The target is an HPt domain-containing protein from Pseudoalteromonas.

Target sequence: MIDKKVFAQLSYDVGEELALQLLSVYVTESREQIKELAISDSLDAIQYLAHILKSNSSSFGACLLAQKCELIEMTAKHHDIKLCELTPLIEKATTLAEQAFSDAIKLIVSKQANHS

Starting nanobody, numbered sequentially along the chain: QVQLVESGGGLVQAGDSLRLSCAASGRTSGLKAAGWFRQALGKEREFVAVISLSDGSTYYTDSVKGRFTISRDNAKNTVYLQMNSLKPEDTAVYYCARSGQLLGIVMGNIDLIDYWGQGTQVTVSS

Predicted structure:
Amino acid sequence: MIDKKVFAQLSYDVGEELALQLLSVYVTESREQIKELAISDSLDAIQYLAHILKSNSSSFGACLLAQKCELIEMTAKHHDIKLCELTPLIEKATTLAEQAFSDAIKLIVSKQANHS
Amino acid sequence: QVQLVESGGGLVQAGDSLRLSCAASGRTSGLKAAGWFRQALGKEREFVAVISLSDGSTYYTDSVKGRFTISRDNAKNTVYLQMNSLKPEDTAVYYCARSGQLLGIVMGNIDLIDYWGQGTQVTVSS
């Protein structure tokens, strides 16, 4: 879910039109990053993708996804972690991501309909 | 490695135009976005404009909308910033940037920007 207070602050900071455009870009790029995260067999790649997803998700108010990605990033940094230990975290992140993307799309469509 | 070189800065009067260029050399495959930032004296570096190198979509900060235009020439591996109706408030060092992440440029997230240019000074006198 998108935290509406976080998104409202972004809209105030950069303007609503740009914020909605950026939210659309966030959905597109993060969907590809979640797919890449789910098939990754490299701890370095998982750390990198989780870091990106955490940072961008925080900026757009996808706070549950950001929290899960922070946990994935931190867990993947342990020297003795195995990839299979990350699987349930990545599966949860995928679920949270699709919930956030669905809410983001509804928000974009709602605002575009009000402007036309 | 990618190297970005800005050019086209200078001293102009309010109302004038300038065109900045950012030529990229090296292997730029996978860098989906190119953009411009600026940093005025005593201020933080701020986002100005970005272009998606995959589909040509452009995004601008509000203060330059309608006055600045970002464009690209893929054959020259060069990105431009056309700056019209310049104001003293536009005075800054302008930096070009390339990233594999369009949001990295727009949100000003230094961790997500892969390459920076060295900067070119733009000074607009009243």

All structures and effects described here are a model's predictions, and none has been measured.

## Design 1

Q: The starting binder has no reliable pose, so its CDR3 residue L102 has no assignable contacts. Does L102->Y hurt predicted binding?

A: Yes, it hurts. The pose remains unresolved, leaving no contacts to explain why. The starting design stays the incumbent.

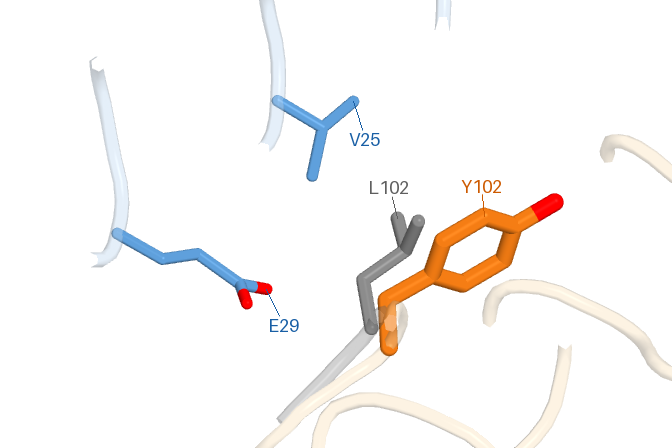
L102->Y near target V25 and E29, with the old side chain gray, the new one orange and target residues blue. Each close-up shows one of several predicted models, with close polar atoms joined by dashes; the text goes by what most predictions agree on, which may be fewer bonds.

## Design 2

Q: What would you expect from L102->V at that same position?

A: Expect stronger binding, probably; this becomes the incumbent. A credible pose emerges, with V102 against target V25 and its backbone hydrogen-bonded to target E29. A compact, branched side chain may let the loop settle against this helix.

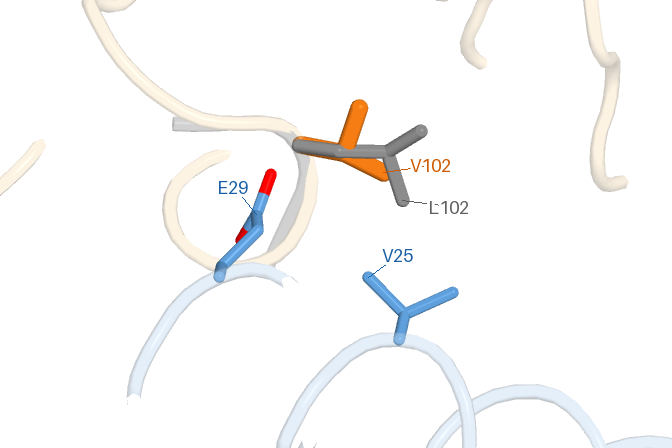
L102->V near target V25 and E29.

## Design 3

Q: Binder K32, in CDR1, forms a salt bridge with target E32. Is K32->R expected to enhance or reduce affinity?

A: Expected to do neither, so the incumbent stays. R32 gives up the bridge and only grazes target E36, while binder L112 gains contact with target S55. The bridge seems dispensable.

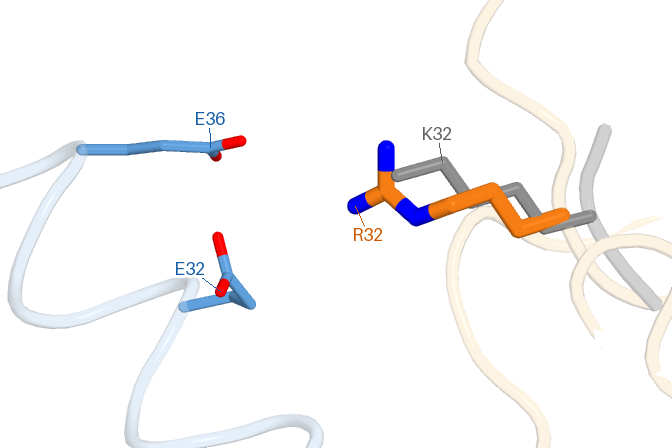
K32->R near target E32 and E36.

## Design 4

Q: Binder K32 pairs with target E32, and V102 meets target V25 and E29. Estimate whether K32->R/V102->Y improves, impairs or maintains binding.

A: It likely impairs binding severely, and no dependable pose remains. Since K32->R alone is neutral, suspicion falls on the tyrosine, perhaps too bulky here.

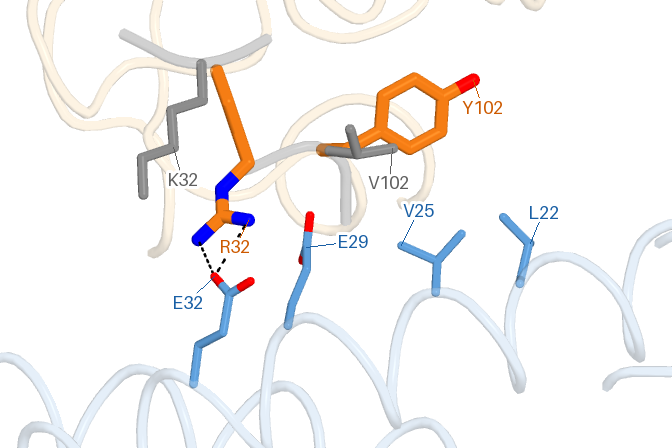
K32->R/V102->Y near target L22, V25, E29 and E32.

## Design 5

Q: Binder L103, in CDR3, nestles among target L22, V25, Y26, N56 and F60, with a backbone hydrogen bond to E29. L103->Y: keep or toss?

A: Toss; predicted binding worsens sharply and the pose dissolves. This largely hydrophobic pocket probably cannot accommodate a large ring with a hydroxyl.

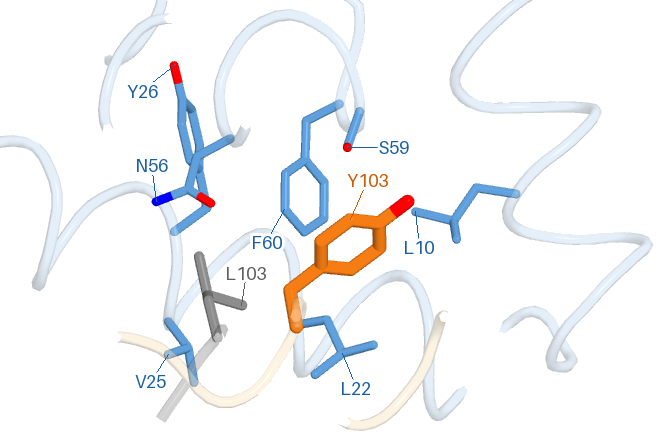
L103->Y among target L22, V25, Y26, N56 and F60.

## Design 6

Q: Binder Y59, in CDR2, lies against target Q21 and V25, while N109, in CDR3, hydrogen-bonds to target S55. Does Y59->E/N109->G hurt predicted binding?

A: Yes, badly. The model can no longer place the binder with confidence. Both edits remove side chains that touched the target, so either could be responsible.

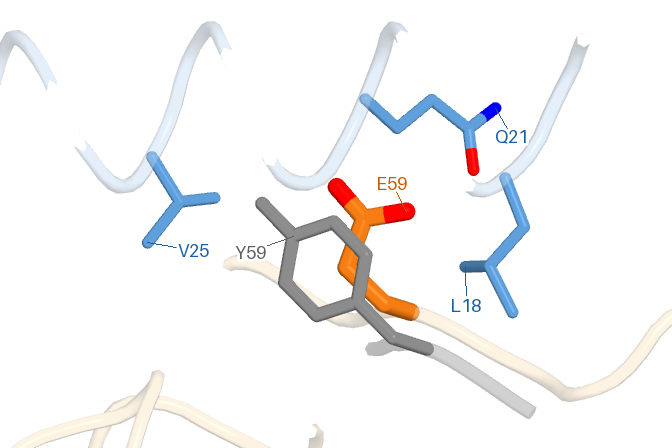
Y59->E near target L18, Q21 and V25.

## Design 7

Q: What would you expect from Y59->E alone, replacing the binder's ring beside target Q21 and V25?

A: Expect much weaker binding, again without a reliable pose. This edit is damaging by itself, plausibly because it puts a charge where a broad ring covered nonpolar surface.

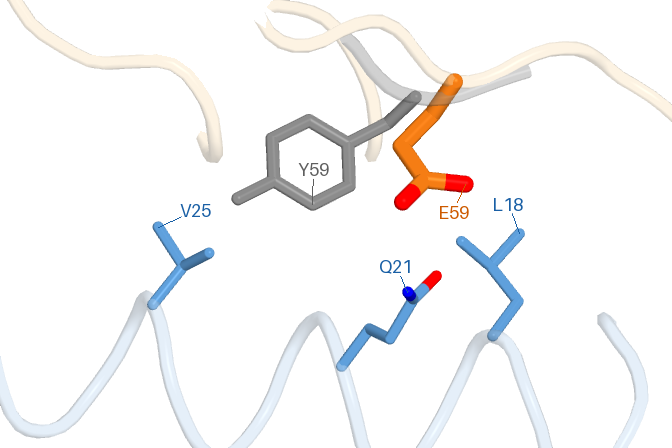
Y59->E alone, near target L18, Q21 and V25.

## Design 8

Q: Binder Y59 and V102 both touch target V25, and also meet Q21 and E29, respectively. Is Y59->R/V102->G expected to enhance or reduce affinity?

A: Expected to reduce it greatly, with no trustworthy pose. Arginine adds charge and glycine removes packing while loosening the loop, but their effects cannot be separated.

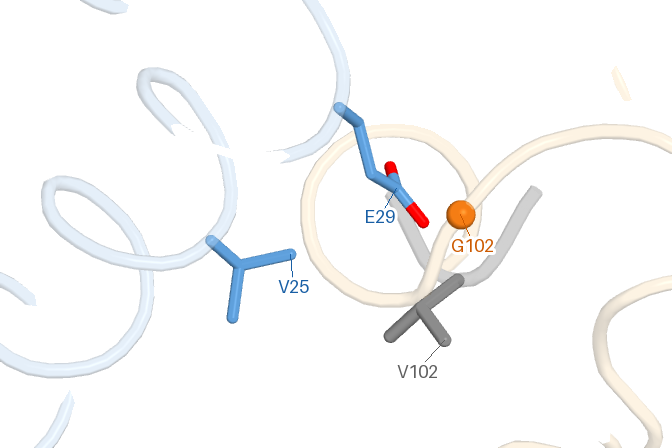
V102->G, laid onto the earlier design's pose, near target V25 and E29.

## Design 9

Q: Binder V102 rests on target V25 and bonds to E29 through its backbone. Estimate whether V102->H improves, impairs or maintains binding.

A: It likely impairs binding greatly, and the pose becomes uncertain. Like tyrosine, histidine brings a polar ring to a spot that seems to prefer something small and nonpolar.

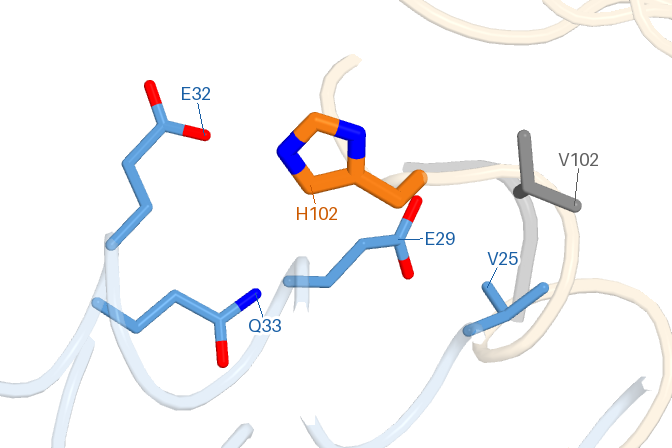
V102->H, laid onto the earlier design's pose, near target V25, E29, E32 and Q33.

## Design 10

Q: In CDR3, binder Q101 hydrogen-bonds to target Q33 and touches I52, while V106 touches target L22. Q101->F/V106->A: keep or toss?

A: Keep; predicted binding improves greatly, and the new incumbent carries both edits. F101 lies against target E29 and I52, and A106 still reaches L22. Binder Y59 gains target L22, and binder M107 gains target L10. The ring may bury more surface while alanine allows a closer fit, though neither edit is tested alone.

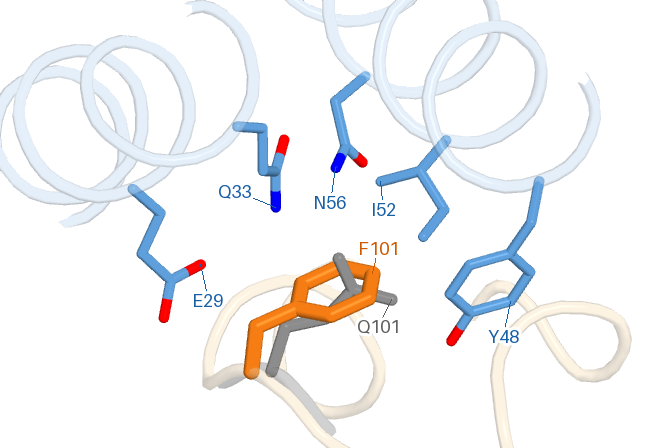
Q101->F near target E29, Q33 and I52.

## Design 11

Q: Binder Y59 now covers target Q21, L22 and V25, while L112, in CDR3, brushes target H51, I52, S55 and N56. Does Y59->F/L112->K hurt predicted binding?

A: Yes, it hurts. K112 hydrogen-bonds to target H51, but F59 loses L22, and binder N109 loses its bond to S55. The new bond apparently fails to compensate, and either edit could be the cause.

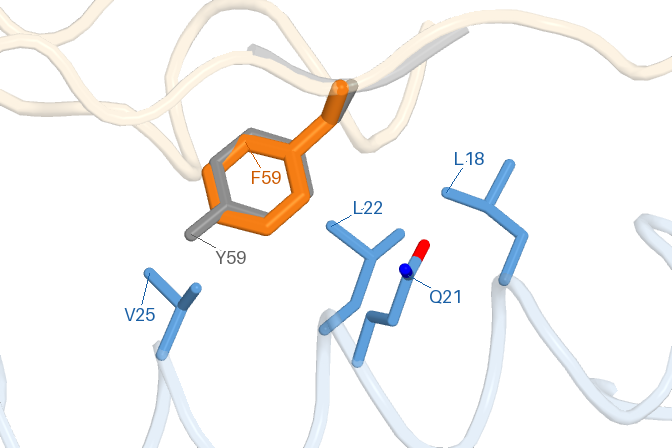
Y59->F near target Q21, L22 and V25.

## Design 12

Q: Binder Y59 spans target Q21, L22 and V25, and L103 fills the pocket that includes target Y26. What would you expect from Y59->H/L103->I?

A: Expect far weaker binding. H59 hydrogen-bonds to target Q21 but gives up the ring's packing. I103 keeps the backbone bond, yet trades contact with target Y26 for E29. Poorer hydrophobic fit at either site could explain the drop.

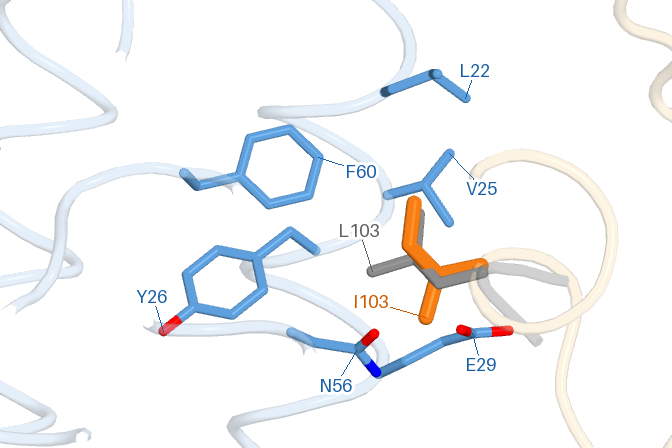
L103->I among target L22, V25, Y26, E29, N56 and F60.

## Design 13

Q: Is Y59->M, replacing the binder's ring over target Q21, L22 and V25, expected to enhance or reduce affinity?

A: Expected to reduce it. M59 holds Q21 and L22 but misses V25, and binder A106 loses target L22. Hydrophobicity alone seems insufficient; tyrosine's shape probably matters too.

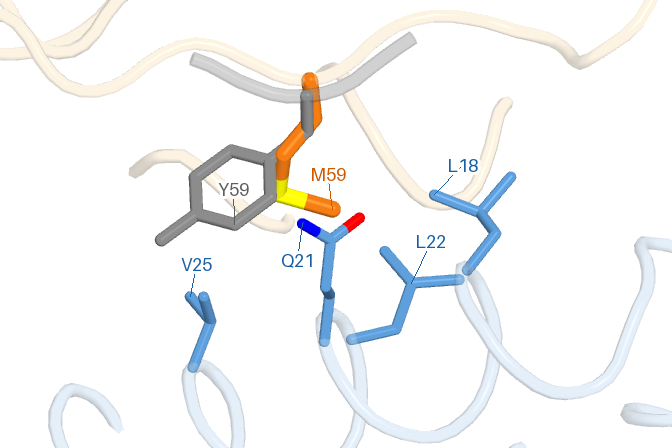
Y59->M near target Q21, L22 and V25.

## Design 14

Q: Binder L103 reaches target L22 within its pocket, while L112 skims target H51, I52, S55 and N56. Estimate whether L103->V/L112->F improves, impairs or maintains binding.

A: It likely impairs binding. F112 settles on target H51, I52 and S55, and binder K32 regains its bridge to target E32, but V103 no longer reaches L22. An underfilled pocket may outweigh those gains, though the paired edits leave this unproven.

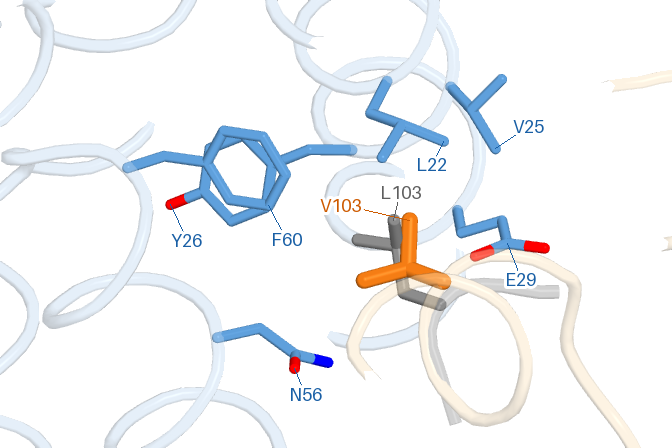
L103->V among target L22, V25, Y26, N56 and F60.

## Design 15

Q: In CDR3, binder S99 makes no lasting target contact, and N109 hydrogen-bonds to target S55. S99->A/N109->Y: keep or toss?

A: Keep; predicted binding improves, and both edits enter the incumbent. Y109 lies against target S55 and N56, hydrogen-bonding to the S55 backbone and to N56 and S59. Tyrosine plausibly suits this polar patch by combining packing with hydrogen bonding. A99 still makes no steady contact, but could contribute through loop shape.

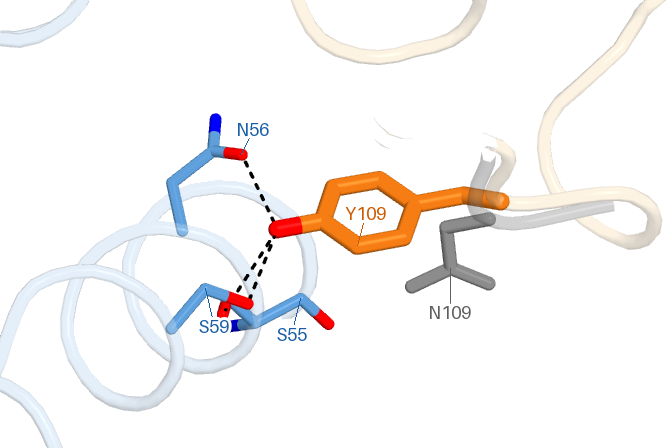
N109->Y near target S55, N56 and S59.

## Design 16

Q: Binder M107, in CDR3, touches target L10 and F60. Does M107->I hurt predicted binding?

A: Yes, severely. I107 retains F60 but loses L10, and binder Y109 loses its hydrogen bond to target N56, although binder F101 gains target Q33. Methionine's long, flexible chain probably spans a gap that branched isoleucine cannot.

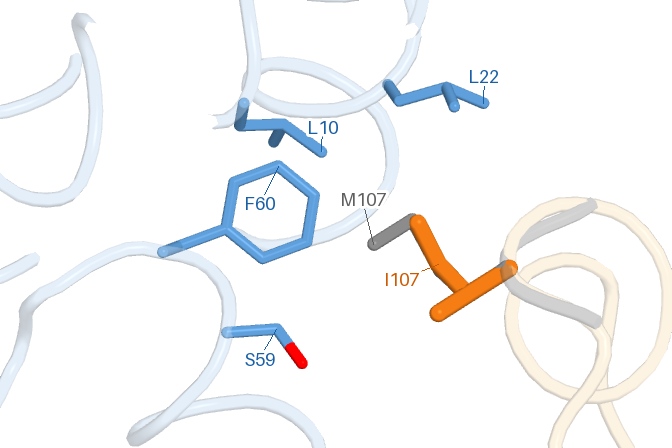
M107->I near target L10 and F60.

## Design 17

Q: Binder V102 meets target V25 and E29, while D114, in CDR3, has no persistent target contact. What would you expect from V102->L/D114->N?

A: Expect weaker binding, likely, so the incumbent stays. L102 makes the same contacts as valine, and N114 only grazes target Y48, so the contacts do not explain the loss. It fits the earlier preference for valine, but D114->N may contribute.

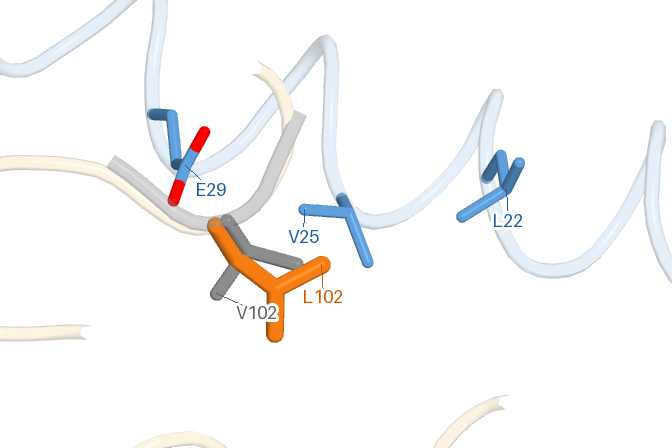
V102->L near target L22, V25 and E29.

## What the target wants

The best design overall is design 15, carrying S99->A/Q101->F/L102->V/V106->A/N109->Y. It has a confident modelled interface and is predicted to bind far better than the start.

Final sequence: QVQLVESGGGLVQAGDSLRLSCAASGRTSGLKAAGWFRQALGKEREFVAVISLSDGSTYYTDSVKGRFTISRDNAKNTVYLQMNSLKPEDTAVYYCARAGFVLGIAMGYIDLIDYWGQGTQVTVSS

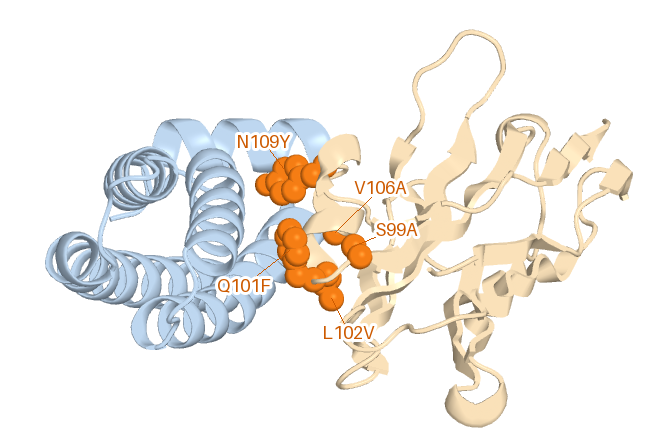
The final complex, with the target pale blue, the binder pale orange and side chains that differ from the start as orange spheres.

The predictions favor close hydrophobic fit against the target's helices, mostly from CDR3. Binder position 103 prefers leucine in the pocket of target L22, V25, Y26, N56 and F60. Position 102 prefers compact valine on target V25, and the backbones of both positions hydrogen-bond to target E29. Position 107 prefers methionine's reach to target L10 and F60, and position 59 prefers tyrosine across target Q21, L22 and V25.

Also favored, though each arrives with a partner edit, are binder F101 on target E29 and I52, small A106 on target L22, and Y109 at the polar patch of target S55, N56 and S59. Binder L112 touches target H51, and framework K65 forms a salt bridge with target E17, whose importance is untested.

The predictions argue against polar rings at binder position 102, tyrosine at 103, glutamate or methionine at 59, and isoleucine at 107. Designs that gain a hydrogen bond or salt bridge while giving up central hydrophobic contacts are predicted to bind less well.